Student: The target is an RNA-binding protein from Chitinilyticum: MQIMITNLPSDASAESVTRLLHEELGLGAAHDITMAPGLGERVAALFSLDASDAAVHALIDKLNGYHWQGRTLGASHASMFKE

The starting nanobody, numbered sequentially along its chain, is: QVQLQESGGGLVQTGGSLRLSCKASGRISSRTLMAWSRQAPGKQREFVASISWGDGSTYYSGSVKGRFTVSRDNAKETVYLQMNDLKPEDSAVYYCAAFIFYRVGGSPYVDYYWGRGTQVTVSS

Modelled complex:
Amino acid sequence: MQIMITNLPSDASAESVTRLLHEELGLGAAHDITMAPGLGERVAALFSLDASDAAVHALIDKLNGYHWQGRTLGASHASMFKE
Amino acid sequence: QVQLQESGGGLVQTGGSLRLSCKASGRISSRTLMAWSRQAPGKQREFVASISWGDGSTYYSGSVKGRFTVSRDNAKETVYLQMNDLKPEDSAVYYCAAFIFYRVGGSPYVDYYWGRGTQVTVSS
């Protein structure tokens, strides 16, 4: 299942987001972390997690509003990115 | 380019209700996440709620869950935020945002667009 983190600082990297996921949030099973830059001086990250729908929803709820490196993060399912 | 126009803000008493609207124009696709955020004076902007334009999935911050409902009207290209049981701590400028996902040569990108905001004031 793929998840998107939004509103990351513009200097966030796959490495720093991996540390957030693995070390700070304890999600060692998170993988395929990919940065998505773009307009608006923010970046997003995509990652995969094999977990139940309930566990993914709970993670998204935790990420929405999570303070990290001076920003308040957002998150959603990335099902809209299929194909 | 996407342009966002919020409306529906105002003054309301504690326990009251308001409905915010956000009209989007421009490139809106199934790969768009629409979001509401808010900023009170002296505070950082915080996430409120979001809705996927594609499948209609919704997410809420813990502080508003159970009281606020985000919804969309695809035909009108409009997103709504129904705010019930309002509290003084809900007072803020509310911003609509569009996060538009796309790929170039297989690489993912997300563009961020923001509206100008609408003031919500909840009196005790």

Every structure and binding effect discussed here is computed, not measured.

What does Y109R do? The binder's Y109, in CDR3, rests against target P37.

Tutor: Predicted affinity increases, making this mutant the incumbent. Arginine also lies against target P37, so an aromatic ring seems unnecessary there, though the contacts don't explain the gain.

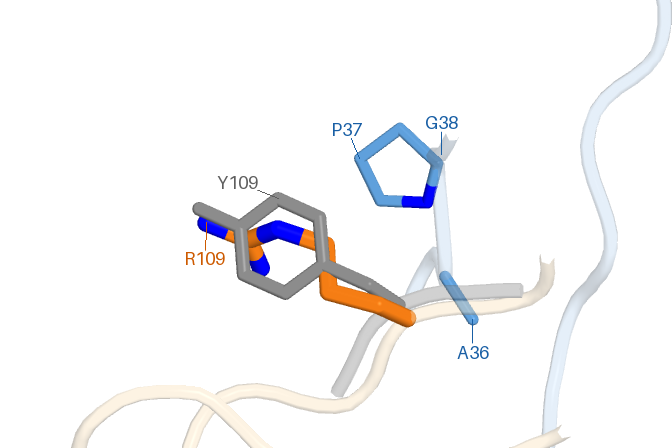
Y109R beside target A36, P37 and G38, with the old side chain gray, the new one orange and target residues blue. Here and below, any dashes link polar atoms that lie close in one sampled model; the text goes by what most predictions agree on, which may be fewer bonds.

Student: What about adding S30R/S52N? S30 in CDR1 grazes target M80 and F81, and S52 in CDR2 just reaches M80.

Tutor: The pair increases predicted affinity and is carried forward. R30 only brushes target M80, but N52 packs against it and hydrogen-bonds to target S76 and the H77 backbone. An amide that both donates and accepts hydrogen bonds may suit this strand, although the two substitutions aren't separated here.

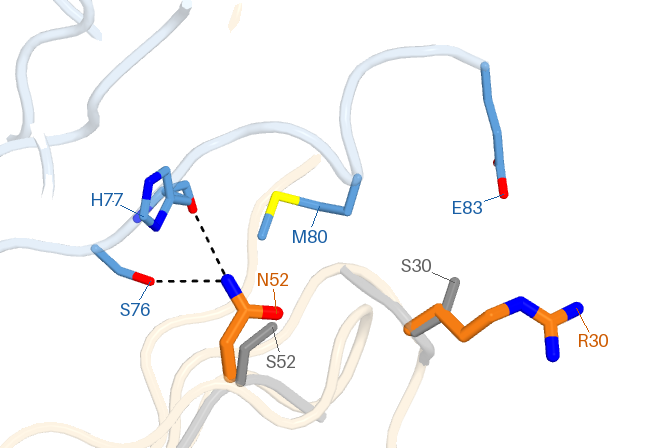
S52N and S30R with target S76, H77, M80 and E83.

Student: And R30Y/P108Y? R30 skims target M80, while P108 in CDR3 sits on target T34, A36 and L46.

Tutor: Predicted affinity decreases sharply. Y30 packs against target M80. Y108 keeps target L46 and reaches F81, but leaves T34 and A36, and binder D111 and Y112 lose hydrogen bonds to the target's L39 backbone. Proline may be holding CDR3 in shape.

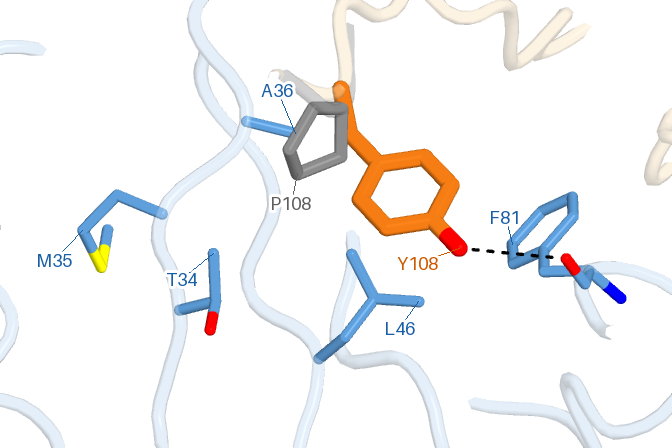
P108Y with target T34, A36, L46 and F81.

Student: How does N52A/Y112T fare? N52 bonds to target S76 and H77. Y112 in CDR3 lies against target T6, N7, R42 and V43, and hydrogen-bonds to the backbones of N7, V43 and L39.

Tutor: It decreases predicted affinity. A52 has no lasting contact, and T112 retains only the backbone bond to target L39. Both side chains are probably too short to reach the old partners.

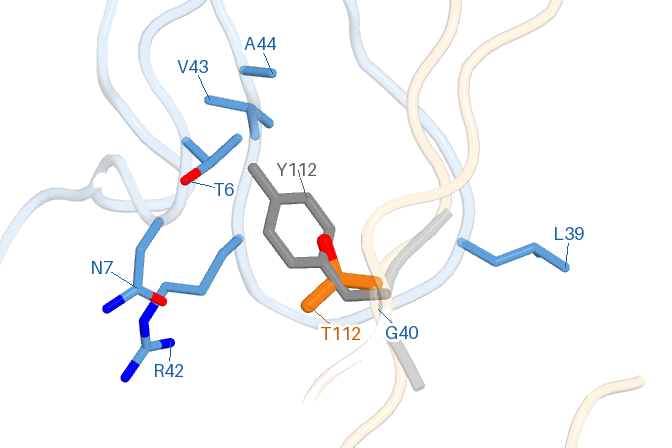
Y112T with target T6, N7, L39, R42 and V43.

Student: What of N52F/Y59N? Both sites touch target S76 and H77, and Y59, in CDR2, also covers target H57 and I60.

Tutor: There is a large decrease in predicted affinity. The mutant cannot be placed reliably on the target, so its contacts are unknown. Losing both the amide at 52 and the ring at 59 may undo CDR2's hold.

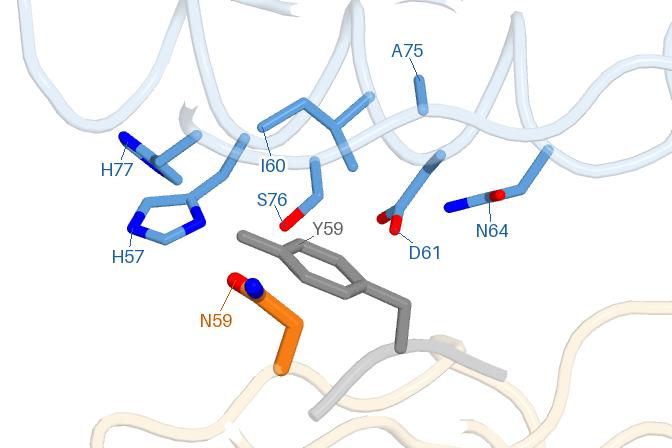
Y59N with target H57, I60, S76 and H77.

Student: N52D/Y112F keeps similar shapes where the binder meets target S76 and H77, and target N7 and V43. What happens?

Tutor: Predicted affinity decreases steeply. D52 merely grazes target H77 and M80, while F112 trades the tyrosine's contacts for target A44. Aspartate lacks the amide's donor and phenylalanine lacks the hydroxyl, which suggests that shape alone is insufficient.

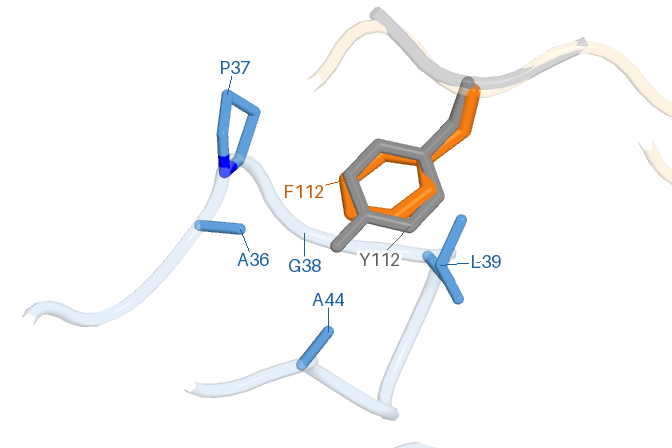
Y112F near target A36, P37, L39 and A44, with the old binder overlaid on the new pose.

Student: And N52E alone, replacing the amide that bonds to target S76 and H77?

Tutor: This substitution greatly decreases predicted affinity. Glutamate still touches target M80, but bonds to S79 in place of S76 and H77. It is probably too long, and its side chain cannot donate a hydrogen bond.

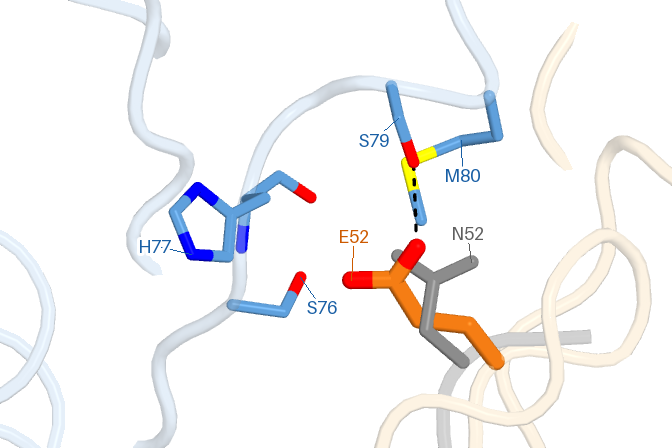
N52E with target S76, H77, S79 and M80.

Student: What does R31I/F99L do? R31 in CDR1 forms a salt bridge with target E83, and F99 in CDR3 leans on target T6.

Tutor: Predicted affinity decreases markedly. I31 has no stable partner, whereas L99 still meets target T6. The lost salt bridge is a plausible cause, though the smaller side chain at 99 may contribute.

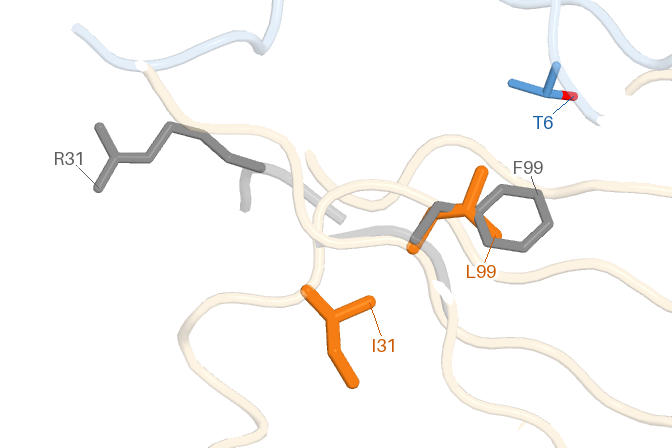
R31I and F99L with target T6, the old binder overlaid on the new pose.

Student: Suppose two starting residues return, with N52S/R109Y? N52 bonds to target S76 and H77, and R109 rests on target P37.

Tutor: The decrease in predicted affinity is large. Y109 keeps target P37, while S52 touches target M80 without either hydrogen bond. This mutant differs from the start only by S30R, so R30 alone apparently cannot sustain the earlier gains.

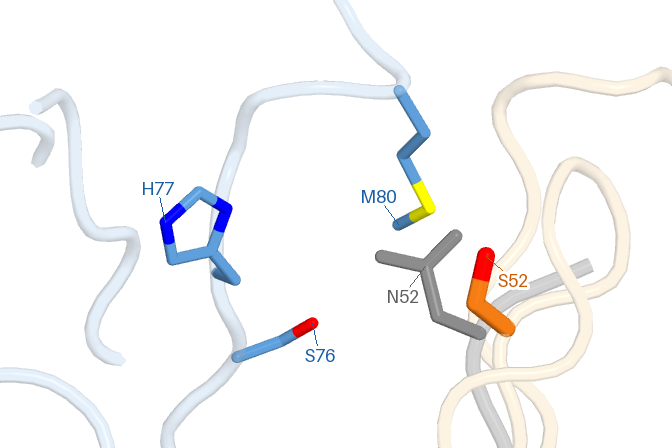
N52S with target S76, H77 and M80.

Student: How about Y59T/P108T? Y59 contacts target H57, I60, S76 and H77, and P108 contacts target T34, A36 and L46.

Tutor: Predicted affinity decreases strongly, and the binder shifts. T59 loses target H57 and I60, T108 keeps only target L46, and binder N52 loses its hydrogen bonds. Threonine likely supplies neither tyrosine's reach nor proline's rigidity.

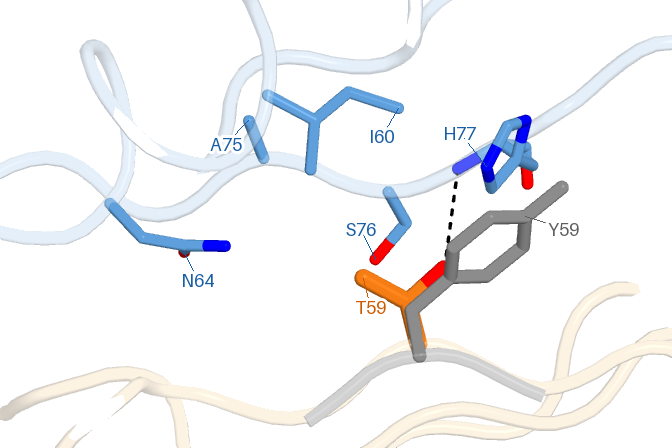
Y59T near target I60, S76 and H77, with the old binder overlaid on the new pose.

Student: And L33W/P108V? L33 in CDR1 nestles against target M4 and S76, and P108 against target T34, A36 and L46.

Tutor: Together they decrease predicted affinity greatly, leaving no dependable binding geometry. Tryptophan might crowd the interface, or valine might reshape CDR3, but there are no contacts to judge by.

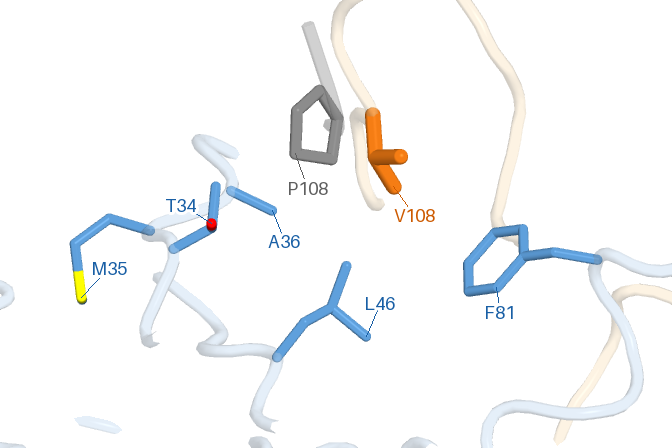
P108V with target T34, A36, L46 and F81.

Student: What about I100V/F101Y in CDR3? I100 has no consistent target contact, and F101 packs against target L46 and F81.

Tutor: Predicted affinity increases, and this becomes the incumbent. V100 stays off the target, and Y101 keeps the same partners. Binder R31 gains a hydrogen bond to the backbone of target F81, and binder N52 now touches that residue too. A subtle settling of the loops may be responsible, but neither substitution can be credited alone.

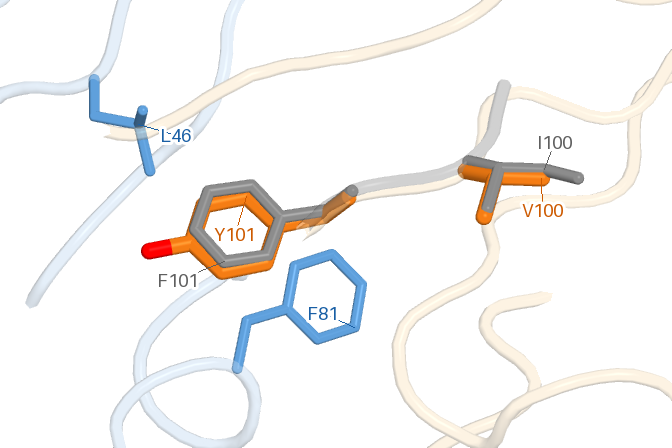
F101Y and I100V with target L46 and F81.

Student: From that incumbent, what does R30S/N52R do? R30 brushes target F81, while N52 bonds to target S76 and H77 and touches M80 and F81.

Tutor: It sharply decreases predicted affinity. S30 still brushes target F81. R52 keeps target H77, M80 and F81 but loses the S76 bond, so arginine may be too long for the amide's niche.

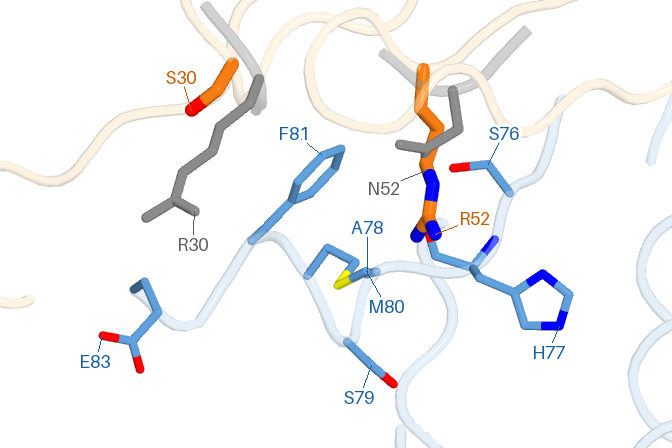
N52R and R30S with target S76, H77, M80 and F81.

Student: And N52K by itself, at that same site beside target S76, H77, M80 and F81?

Tutor: Predicted affinity again decreases steeply. The binder adopts a different pose, with K52 against target L39. A long, charged side chain seems poorly accommodated in the original arrangement.

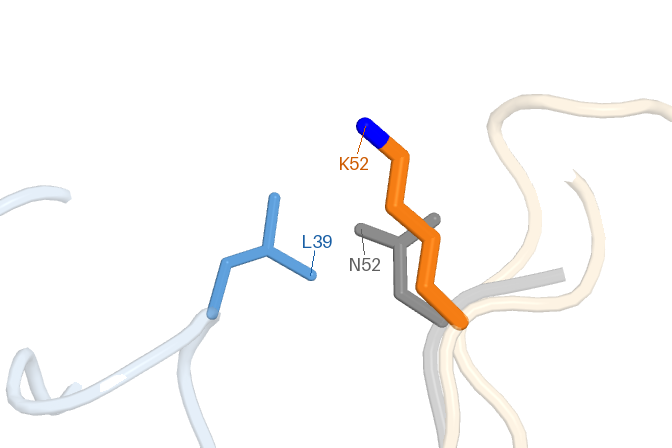
N52K near target L39, with the old binder overlaid on the new pose.

Student: What follows from T58G/Y112L? T58 in CDR2 skims target H57, and Y112 fills the site around target T6, N7, R42 and V43.

Tutor: A large decrease in predicted affinity follows. G58 makes no lasting contact, L112 keeps only target R42, and binder N52 loses its hydrogen bonds. Leucine probably cannot replace tyrosine's ring and hydroxyl, and glycine may also loosen CDR2.

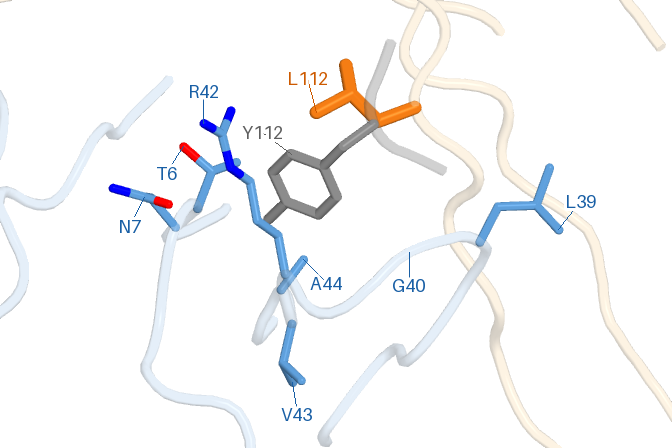
Y112L with target T6, N7, L39, R42 and V43.

Student: How does T32L/D111I compare? T32 in CDR1 grazes target F81, and D111 in CDR3 both touches target L39 and bonds to its backbone.

Tutor: Predicted affinity decreases substantially. L32 brushes target M80, and I111 touches target L39 without the hydrogen bond, which a hydrocarbon side chain cannot make. Binder R45 also comes close to target R42, so charge repulsion may add to the cost.

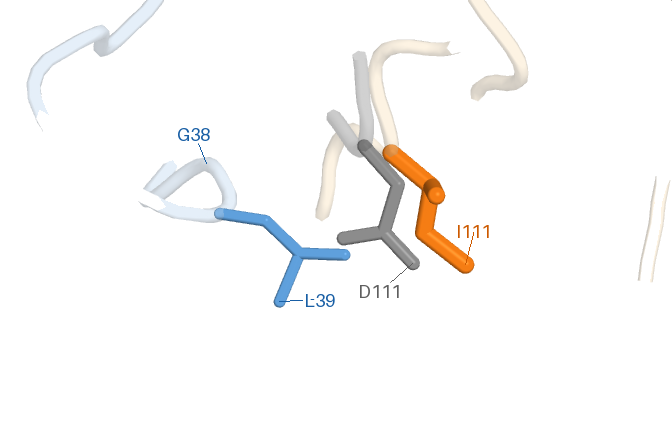
D111I with target G38 and L39.

Student: And T32M/P108I? T32 lightly touches target F81, and P108 covers target T34, A36 and L46.

Tutor: This mutant shows a steep decrease in predicted affinity. M32 has no stable contact, I108 exchanges target T34 for F81, and binder R31 and N52 lose their bond and packing, respectively, with target F81. Either larger side chain could be disturbing that region.

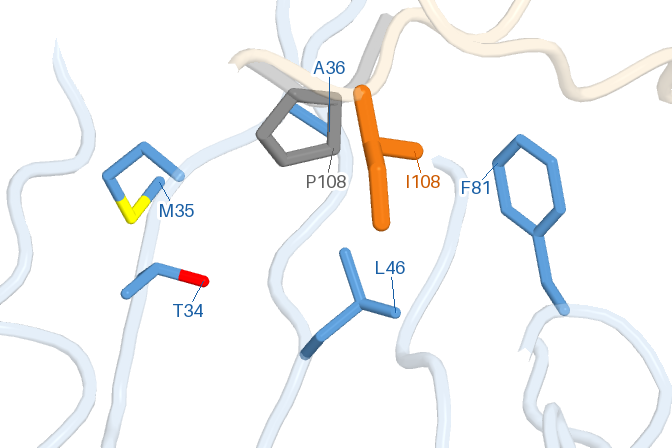
P108I with target T34, A36, L46 and F81.

Student: Which design is best overall?

Tutor: The incumbent carrying S30R/S52N/I100V/F101Y/Y109R. Its predicted affinity increases greatly over the start, and its interface is modelled with confidence. Its sequence is: QVQLQESGGGLVQTGGSLRLSCKASGRISRRTLMAWSRQAPGKQREFVASINWGDGSTYYSGSVKGRFTVSRDNAKETVYLQMNDLKPEDSAVYYCAAFVYYRVGGSPRVDYYWGRGTQVTVSS

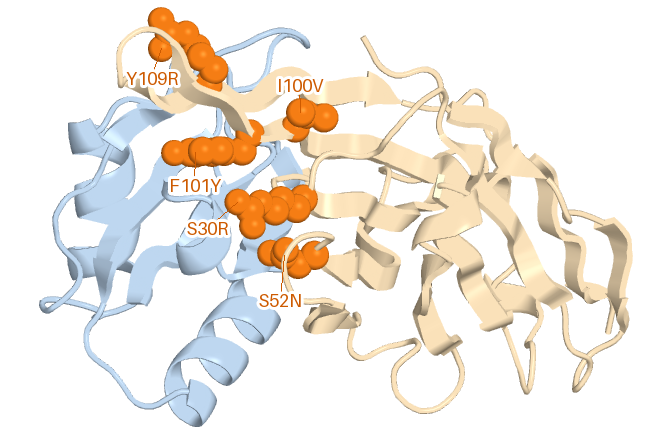
The whole final complex, with the target pale blue, the binder pale orange and side chains that differ from the start as orange spheres.

Student: What does this target want from a binder?

Tutor: The predictions favor hydrogen bonds to the target's backbone, supported by closely fitted side chains. In CDR2, that means asparagine at 52 for target S76 and H77, and tyrosine at 59 to span target H57, I60 and H77. In CDR3, they favor tyrosine at 112 for target N7 and V43, aspartate at 111 for target L39, and compact proline at 108 for target T34, A36 and L46. An aromatic ring at 101 covers target L46 and F81, and arginine is preferred to tyrosine at 109. In CDR1, the best design retains arginine at 31 near the target's C-terminus and leucine at 33 against target M4 and S76.

The clearest things to avoid are glutamate and lysine at binder position 52, since each alone sharply decreases predicted affinity. Replacing binder Y59, P108 or Y112 is also consistently disfavored, although that evidence comes from paired substitutions.